The target is a bacterial protein of the nuclear transport factor 2 family. The site considered here spans several strands, adjoining loops and part of a helix, and it mixes hydrophobic and charged side chains.

Target sequence: MSEAIVQKQVEAYNSRDVNQFLSYYSQTITIYQHPDELLVSGLAQMKQRYGRFFEQNPELHCEIVNRIVFGPYVIDFEKVTGTTEKCVLEAVAIYRVEAGLIQQVYFL

The binder is a 116-residue nanobody (VHH), which starts as: QLQLVESGGGLVQAGGSMRLSCAASGTIFNLFMGWHRQAPGKQRELVAKIFSSITVYDDSVKGRFTISRDNTKNTVYLQMNSLKVEDTAVYYCAARYFLNPFKQYWGQGTQVTVSS

A model of the two together, with the target as the first chain:
């Protein structure tokens, strides 16, 4: 199920285990800032960026406030704490899951 | 892609005041916004930043500069008072989506020159 994969990557994010986190993503992963700005392409870029982010933020924690599941799509309203900014950060992430792996992410 | 345009720079005498504006091409409510400056031959440095109601200032400007935002106009301001010659620099507006640790957006910069 698309939801199960997205939930597992949230749990890996919250343990800051970069290799486990990446295991839920396709080798051809793309991450966008809505509507069309490409931020990350491929697992190598993802590992570099999230690896550094996890190292810099040892108390990082993502809480899922609301989730919408619609076929291969999962839409999460997130509250993130534990960054160096010392505040609650809110965002919406849209995941598309195919073949048991996250293929695309869009951030609002 | 998010665009930032600074305005309000120019020449001012030491002890004077100046207000910089940064207009964003999109909504700024979910952004870290800031001002950086770069003096000739020096590295770009943070001056002030704002997220929601939280503000942070470099020690060299604390008490003299004020950052503020107007979310309805998608605009961030830097009020600069008691200006010193050492405040002379190109001032850049910067923005970053808070769950996008990968990219920071920059304006073109506006020159501020403080004369003695």
């Amino acid at each position: 199920m698309s939801e199960a994969i997205v939930q597992k990557q949230v749990e890996a994010y919250n343990s800051r285990d970069v290799n486990q986190f990446l295991s839920y993503y396709s080798q051809t992963i793309t991450i966008y800032q809505h509507p069309d700005e490409l931020l990350v392409s491929g697992l190598a870029q993802m590992k570099q960026r999230y690896g550094r982010f996890f190292e810099q933020n040892p108390e990082l924690h993502c809480e899922i406030v609301n989730r919408i599941v619609f076929g291969p799509y999962v839409i999460d309203f997130e509250k993130v704490t534990g960054t160096t900014e010392k505040c609650v950060l809110e965002a919406v992430a849209i995941y598309r899951v195919e073949a048991g792996l996250i293929q695309q992410v869009y951030f609002l | 892609q998010l665009q930032l345009v600074e305005s309000g720079g120019g020449l001012v005498q030491a002890g004077g005041s100046m207000r910089l504006s940064c207009a964003a091409s999109g909504t700024i409510f979910n952004l870290f916004m800031g001002w950086h400056r770069q003096a000739p031959g020096k590295q770009r440095e943070l001056v002030a930043k704002i997220f929601s109601s939280i503000t942070v200032y470099d020690d060299s400007v604390k008490g003299r500069f004020t950052i503020s935002r107007d979310n309805t106009k998608n605009t961030v301001y830097l009020q600069m008072n008691s200006l010193k010659v050492e405040d002379t620099a190109v001032y850049y507006c910067a923005a970053r989506y808070f769950l996008n640790p990968f990219k920071q957006y920059w304006g073109q910069g506006t020159q501020v020159t403080v004369s003695s």

Residues are numbered sequentially along each chain, not by an antibody scheme. All structures and binding effects here are computed, not measured. Each candidate is made from the running best, initially the starting design, and compared with it.

The first candidate, L99P, replaces a CDR3 leucine that rests against target Val80, Leu89 and Ala91. The edit is predicted to hurt binding severely. No reliable pose emerges; proline probably fills this hydrophobic patch less well and constrains the loop's backbone.

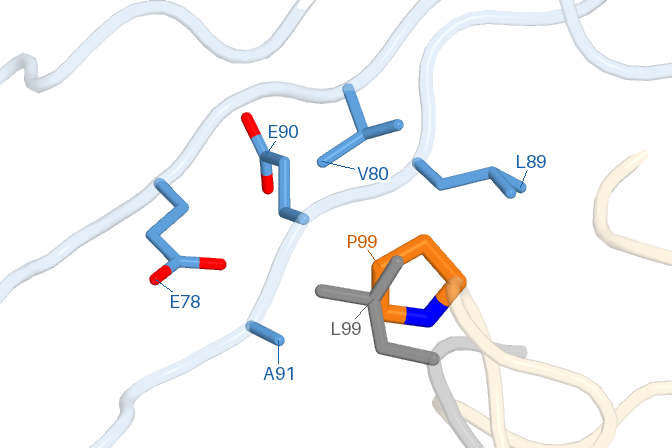
L99P is overlaid on the earlier pose, with the old side chain gray, the new one orange, and target Glu78, Val80, Leu89, Glu90 and Ala91 blue. Only one of the repeated predictions is pictured each time, with dashes for its possible hydrogen bonds; some don't hold up in repeat predictions, and the text doesn't count them.

F102G removes a CDR3 ring that touches target Leu39, Val40, Arg49 and Tyr50. This candidate should bind about as avidly as the running best. The glycine only grazes target Arg49, but the pose shifts, bringing binder Phe98 against target Thr83 and Glu85 and binder Asn100 against target Tyr50, which may compensate. The edit is not kept.

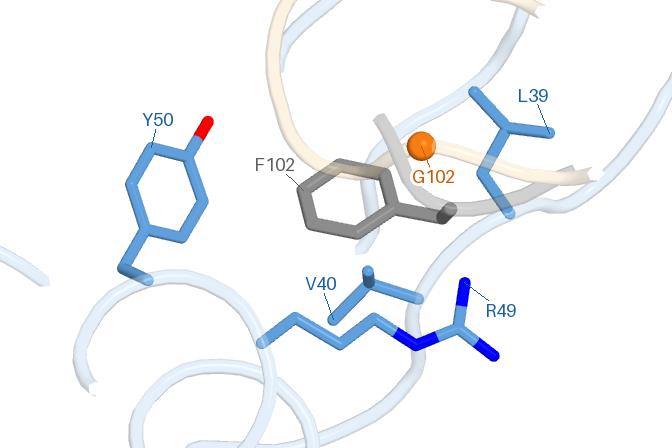
F102G is shown with target Leu39, Val40, Arg49 and Tyr50.

F98W+L99P+F102G+K103Y combines both earlier edits with changes to binder Phe98, which brushes target Leu89 and Glu90, and binder Lys103, which forms a salt bridge with target Glu37. The predicted effect is strongly detrimental. No dependable pose is found, and the proline alone could account for that.

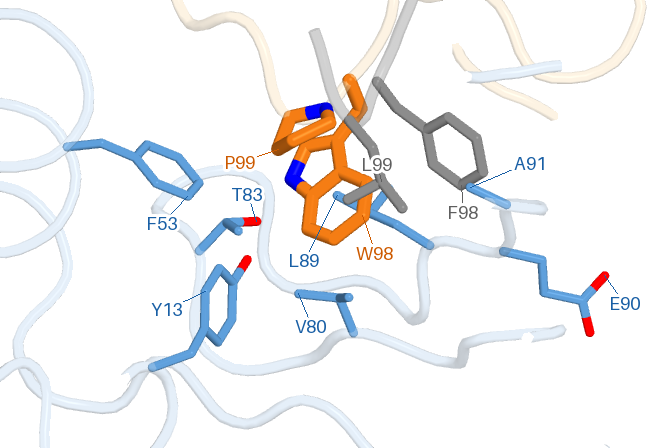
F98W and L99P are overlaid on the earlier pose near target Val80, Leu89 and Ala91.

N30F+F98W+L99Y+N100M changes binder Phe98 and Leu99 along with two asparagines, the first skimming target Leu108 and the second lying against target Leu39. The set is predicted to hurt binding. Four larger side chains may crowd the interface, but the pose is too uncertain to tell.

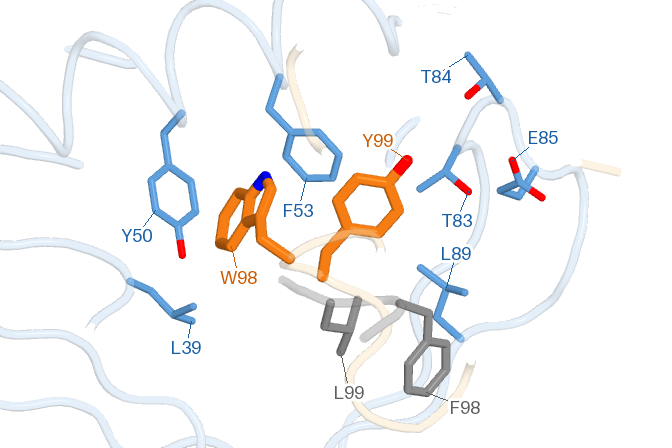
L99Y and F98W are shown with target Tyr50, Phe53, Glu85 and Leu89.

Y97R replaces a CDR3 tyrosine lying against target Gln33. This candidate should bind more avidly than the running best. Arginine keeps the contact and adds a hydrogen bond to the same glutamine, which plausibly outweighs the lost packing between binder Phe102 and target Leu39. Y97R is carried forward, and its modelled contacts become the reference.

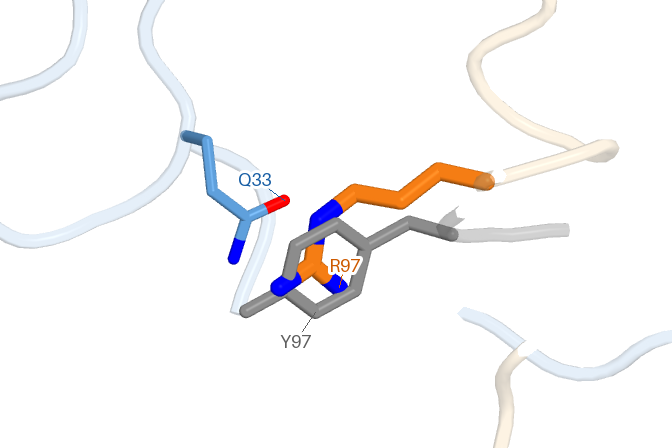
Y97R is shown with target Gln33.

F32M+L99S+F102W+K103M alters, in order, contacts with target Glu85, Cys87 and Leu89, with the hydrophobic patch, with target Arg49 through a backbone hydrogen bond, and with target Glu37 and Leu39. The computed effect on binding is detrimental. In a shifted pose, binder Ser99 hydrogen-bonds to target Gln33 while binder Arg97 ceases to. Binder Met32 retains only target Glu85, and the salt bridge to target Glu37 disappears. Any of these losses may contribute.

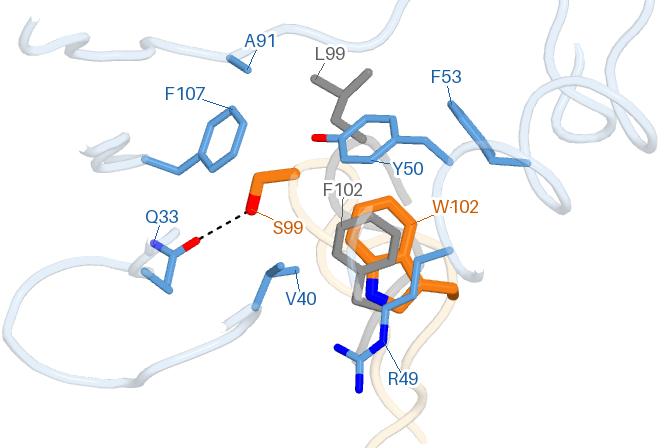
L99S and F102W are shown with target Gln33, Arg49, Tyr50 and Phe107.

F51V+R97Y+F102V+Y105R restores binder Tyr97 and replaces binder Phe102, a CDR2 ring on target Cys87 and Leu89, and a tyrosine hydrogen-bonded to target Glu37. It is predicted to hurt binding. Binder Tyr97 and Arg105 both engage target Glu37, but binder Lys103 loses its salt bridge there. Binder positions 51 and 99 also leave target Leu89, a loss the new polar contacts may not repay.

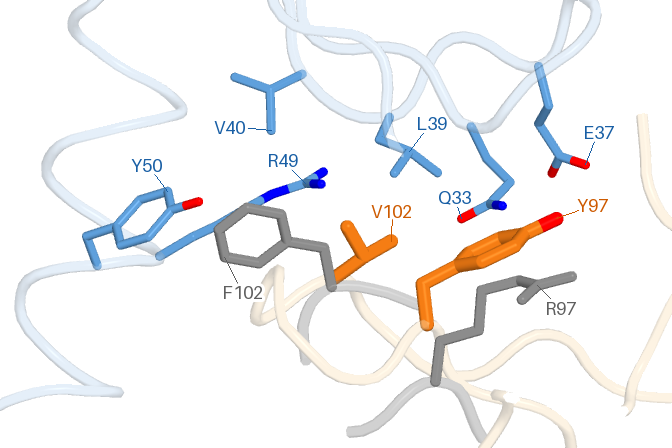
R97Y and F102V are shown with target Gln33, Glu37, Leu39 and Arg49.

I54W enlarges a CDR2 residue that has no consistent target contact in the running best. The candidate should bind less avidly. Tryptophan reaches target Glu85 and Cys87, but binder Phe51 loses its contact with that cysteine, suggesting that the two rings compete in this setting.

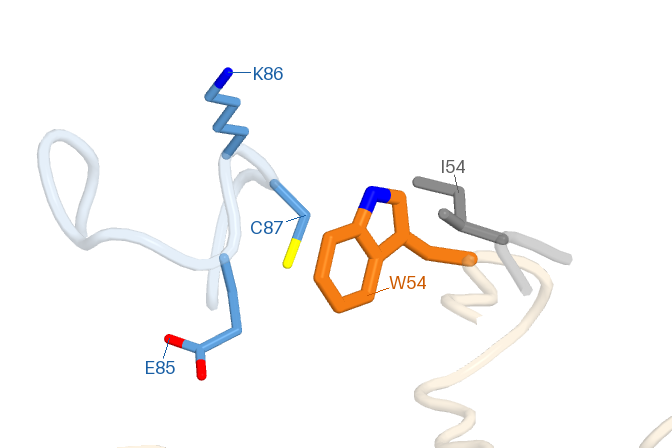
I54W is shown with target Glu85, Lys86 and Cys87.

K103L replaces the lysine that pairs with target Glu37 and leans on target Leu39. The predicted effect is strongly detrimental. The binder cannot be placed reliably. Leucine offers hydrophobic surface but no charge, so the missing salt bridge is the likely cause.

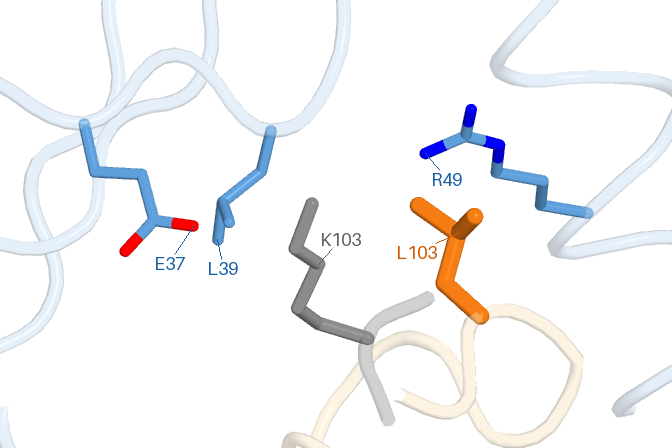
K103L is shown with target Glu37, Leu39 and Arg49.

K49V+F98I+F102S+K103D changes the lysines paired with target Glu85 and Glu37, as well as binder Phe102 and Phe98, the latter now resting on target Thr83, Glu85 and Leu89. It is predicted to hurt binding greatly. No clear pose results, plausibly because two salt bridges are removed and an aspartate is placed near an acidic partner.

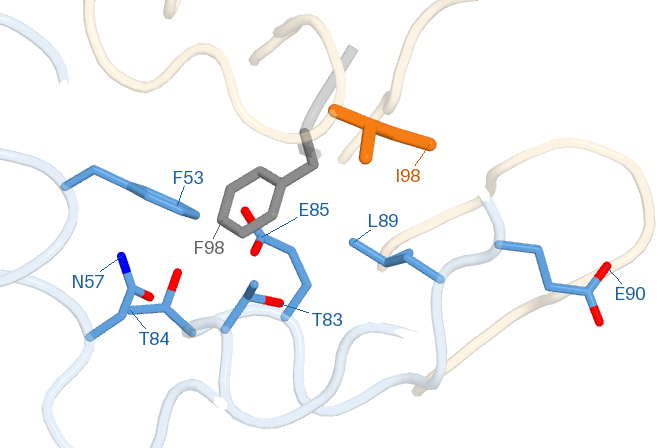
F98I is shown with target Thr83, Glu85 and Leu89.

Y105H replaces the tyrosine that both lies against and hydrogen-bonds to target Glu37. This candidate should bind far less avidly than the running best. Its placement is uncertain; the shorter histidine may be unable to reach the glutamate in the same way.

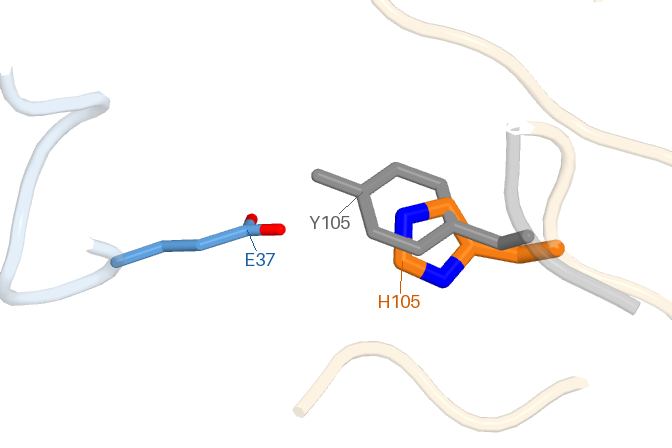
Y105H is shown with target Glu37.

N100V changes a CDR3 asparagine in marginal contact with target Phe107. The computed effect on binding is essentially neutral. Valine settles against target Arg49, Tyr50 and Phe53, and the contacts do not explain why this brings no gain. The edit is not kept.

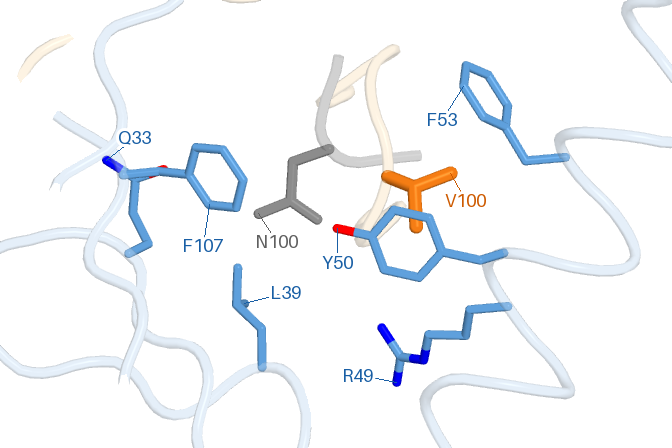
N100V is shown with target Arg49, Tyr50, Phe53 and Phe107.

R97Y+F98W+L99P+F102G alters CDR3 residues that touch target Gln33, Thr83, Glu85, Arg49 and the hydrophobic patch. It is predicted to hurt binding. The pose shifts, and binder Trp98 meets target Phe53, Val80 and Leu89 and hydrogen-bonds to the backbone of target Glu90. This apparently fails to offset other changes, such as the proline and the lost hydrogen bond to target Gln33.

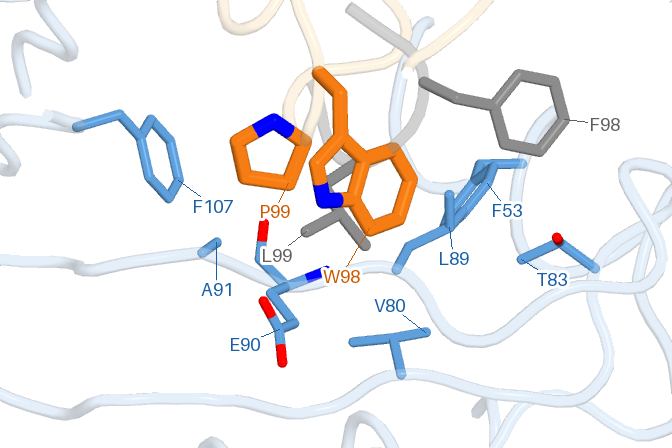
F98W and L99P are shown with target Phe53, Val80, Leu89, Glu90 and Phe107.

F32S+K49R+F102L+Y105F edits two partners of target Glu85, together with the residues hydrogen-bonded to target Arg49 and Glu37. The candidate should bind far less avidly than the running best. No trustworthy pose is obtained. Losing the ring of binder Phe32 or the hydroxyl of binder Tyr105 could be responsible, but neither change is isolated.

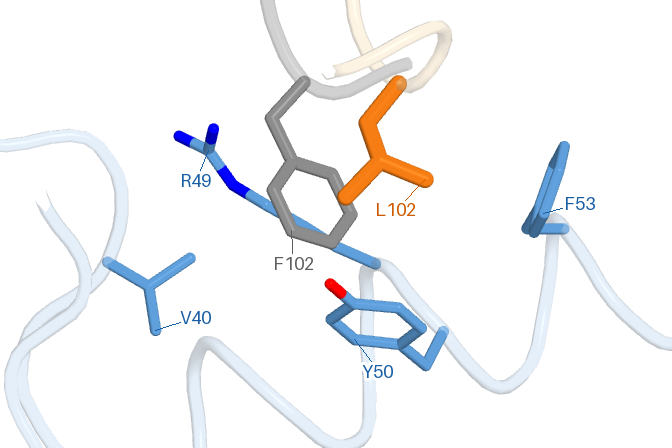
F102L is shown with target Val40, Arg49, Tyr50 and Phe53.

R97H+L99F+F102Y+Y105N changes the partners of target Gln33, the hydrophobic patch, and target Arg49 and Glu37. The predicted effect is strongly detrimental. The pose is unresolved, though the result fits the earlier cost of shortening binder Tyr105.

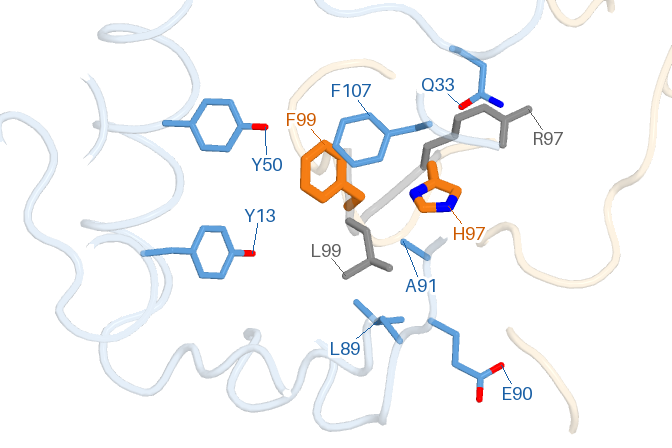
L99F and R97H are overlaid on the earlier pose near target Gln33, Leu89, Ala91 and Phe107.

F98W alone enlarges the ring resting on target Thr83, Glu85 and Leu89. It is predicted to leave binding about unchanged. In a shifted pose, tryptophan contacts target Val80, Leu89 and Glu90, hydrogen-bonding to the backbone of the last. Binder Leu99 trades target Val80 and Leu89 for target Phe107, and binder Arg97 loses its hydrogen bond. Gains and losses seem to cancel, and the running best stands.

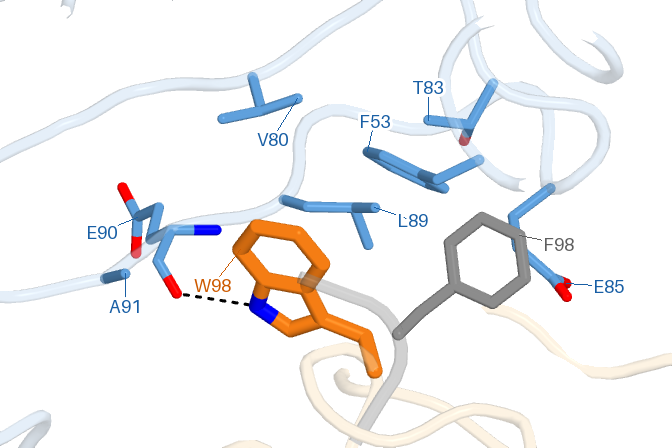
F98W is shown with target Val80, Thr83, Glu85, Leu89 and Glu90.

F51Y+I54W+F98W+F102G adds a hydroxyl to the ring on target Cys87 and Leu89, alongside three edits already tried singly. This candidate should bind far more avidly than the running best. The pose shifts, and binder Tyr51 and Trp98 both touch target Leu89 and hydrogen-bond to the backbone of target Glu90, while binder Trp54 covers target Glu85 and Cys87. Binder Leu99 again moves to target Phe107 and gains a backbone hydrogen bond with target Arg49. Binder Asn100 bonds to target Glu37, although binder Arg97 loses its bond to target Gln33. The edits may cooperate, but F51Y is never tested alone, so its share is unknown. All four are kept.

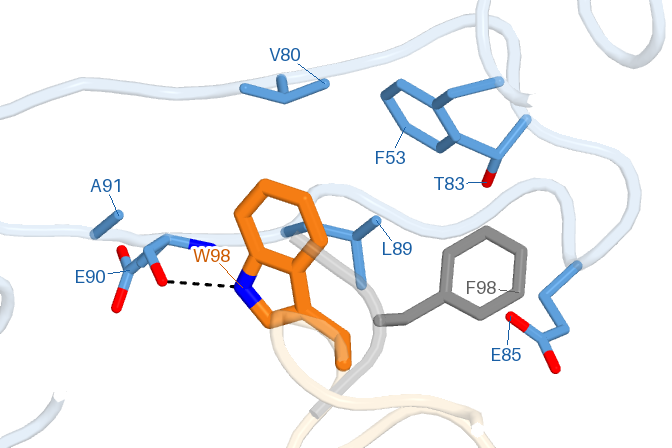
F98W is shown with target Phe53, Val80, Leu89 and Glu90.

The best design overall, predicted to bind far better than the start, carries F51Y+I54W+Y97R+F98W+F102G: QLQLVESGGGLVQAGGSMRLSCAASGTIFNLFMGWHRQAPGKQRELVAKIYSSWTVYDDSVKGRFTISRDNTKNTVYLQMNSLKVEDTAVYYCAARRWLNPGKQYWGQGTQVTVSS

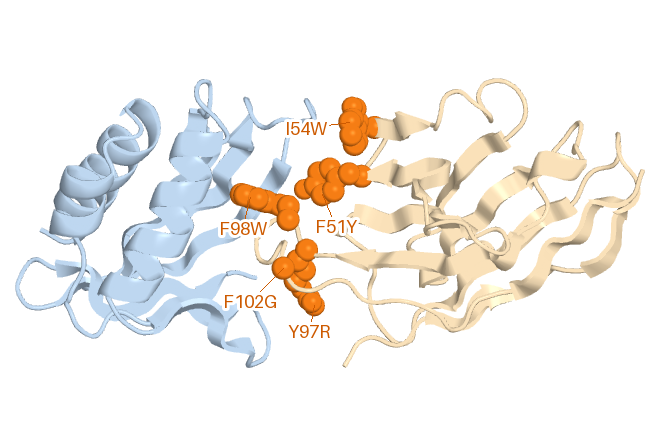
The final complex is shown with the target pale blue, the binder pale orange and the side chains that differ from the start as orange spheres.

The predictions favor a binder that sets aromatic side chains against the target stretch from Glu85 to Glu90. Binder Phe32, Tyr51, Trp54 and Trp98 do this, with Tyr51 and Trp98 also donating hydrogen bonds to the target backbone. The new rings are favored as a set, accompanied by Gly102, since I54W alone is predicted to weaken binding and F98W alone to change little. Positive charge is favored opposite two target glutamates: binder Lys49 and Arg96 pair with target Glu85, and binder Lys103 with target Glu37. Arginine suits binder position 97, beside target Gln33, whereas binder position 102 needs no large side chain.

The predictions argue against proline in place of binder Leu99, against removing the charge of binder Lys103, and against replacing binder Tyr105. Every candidate that alters one of these three is expected to bind more weakly, although the tyrosine is not among the final design's modelled contacts.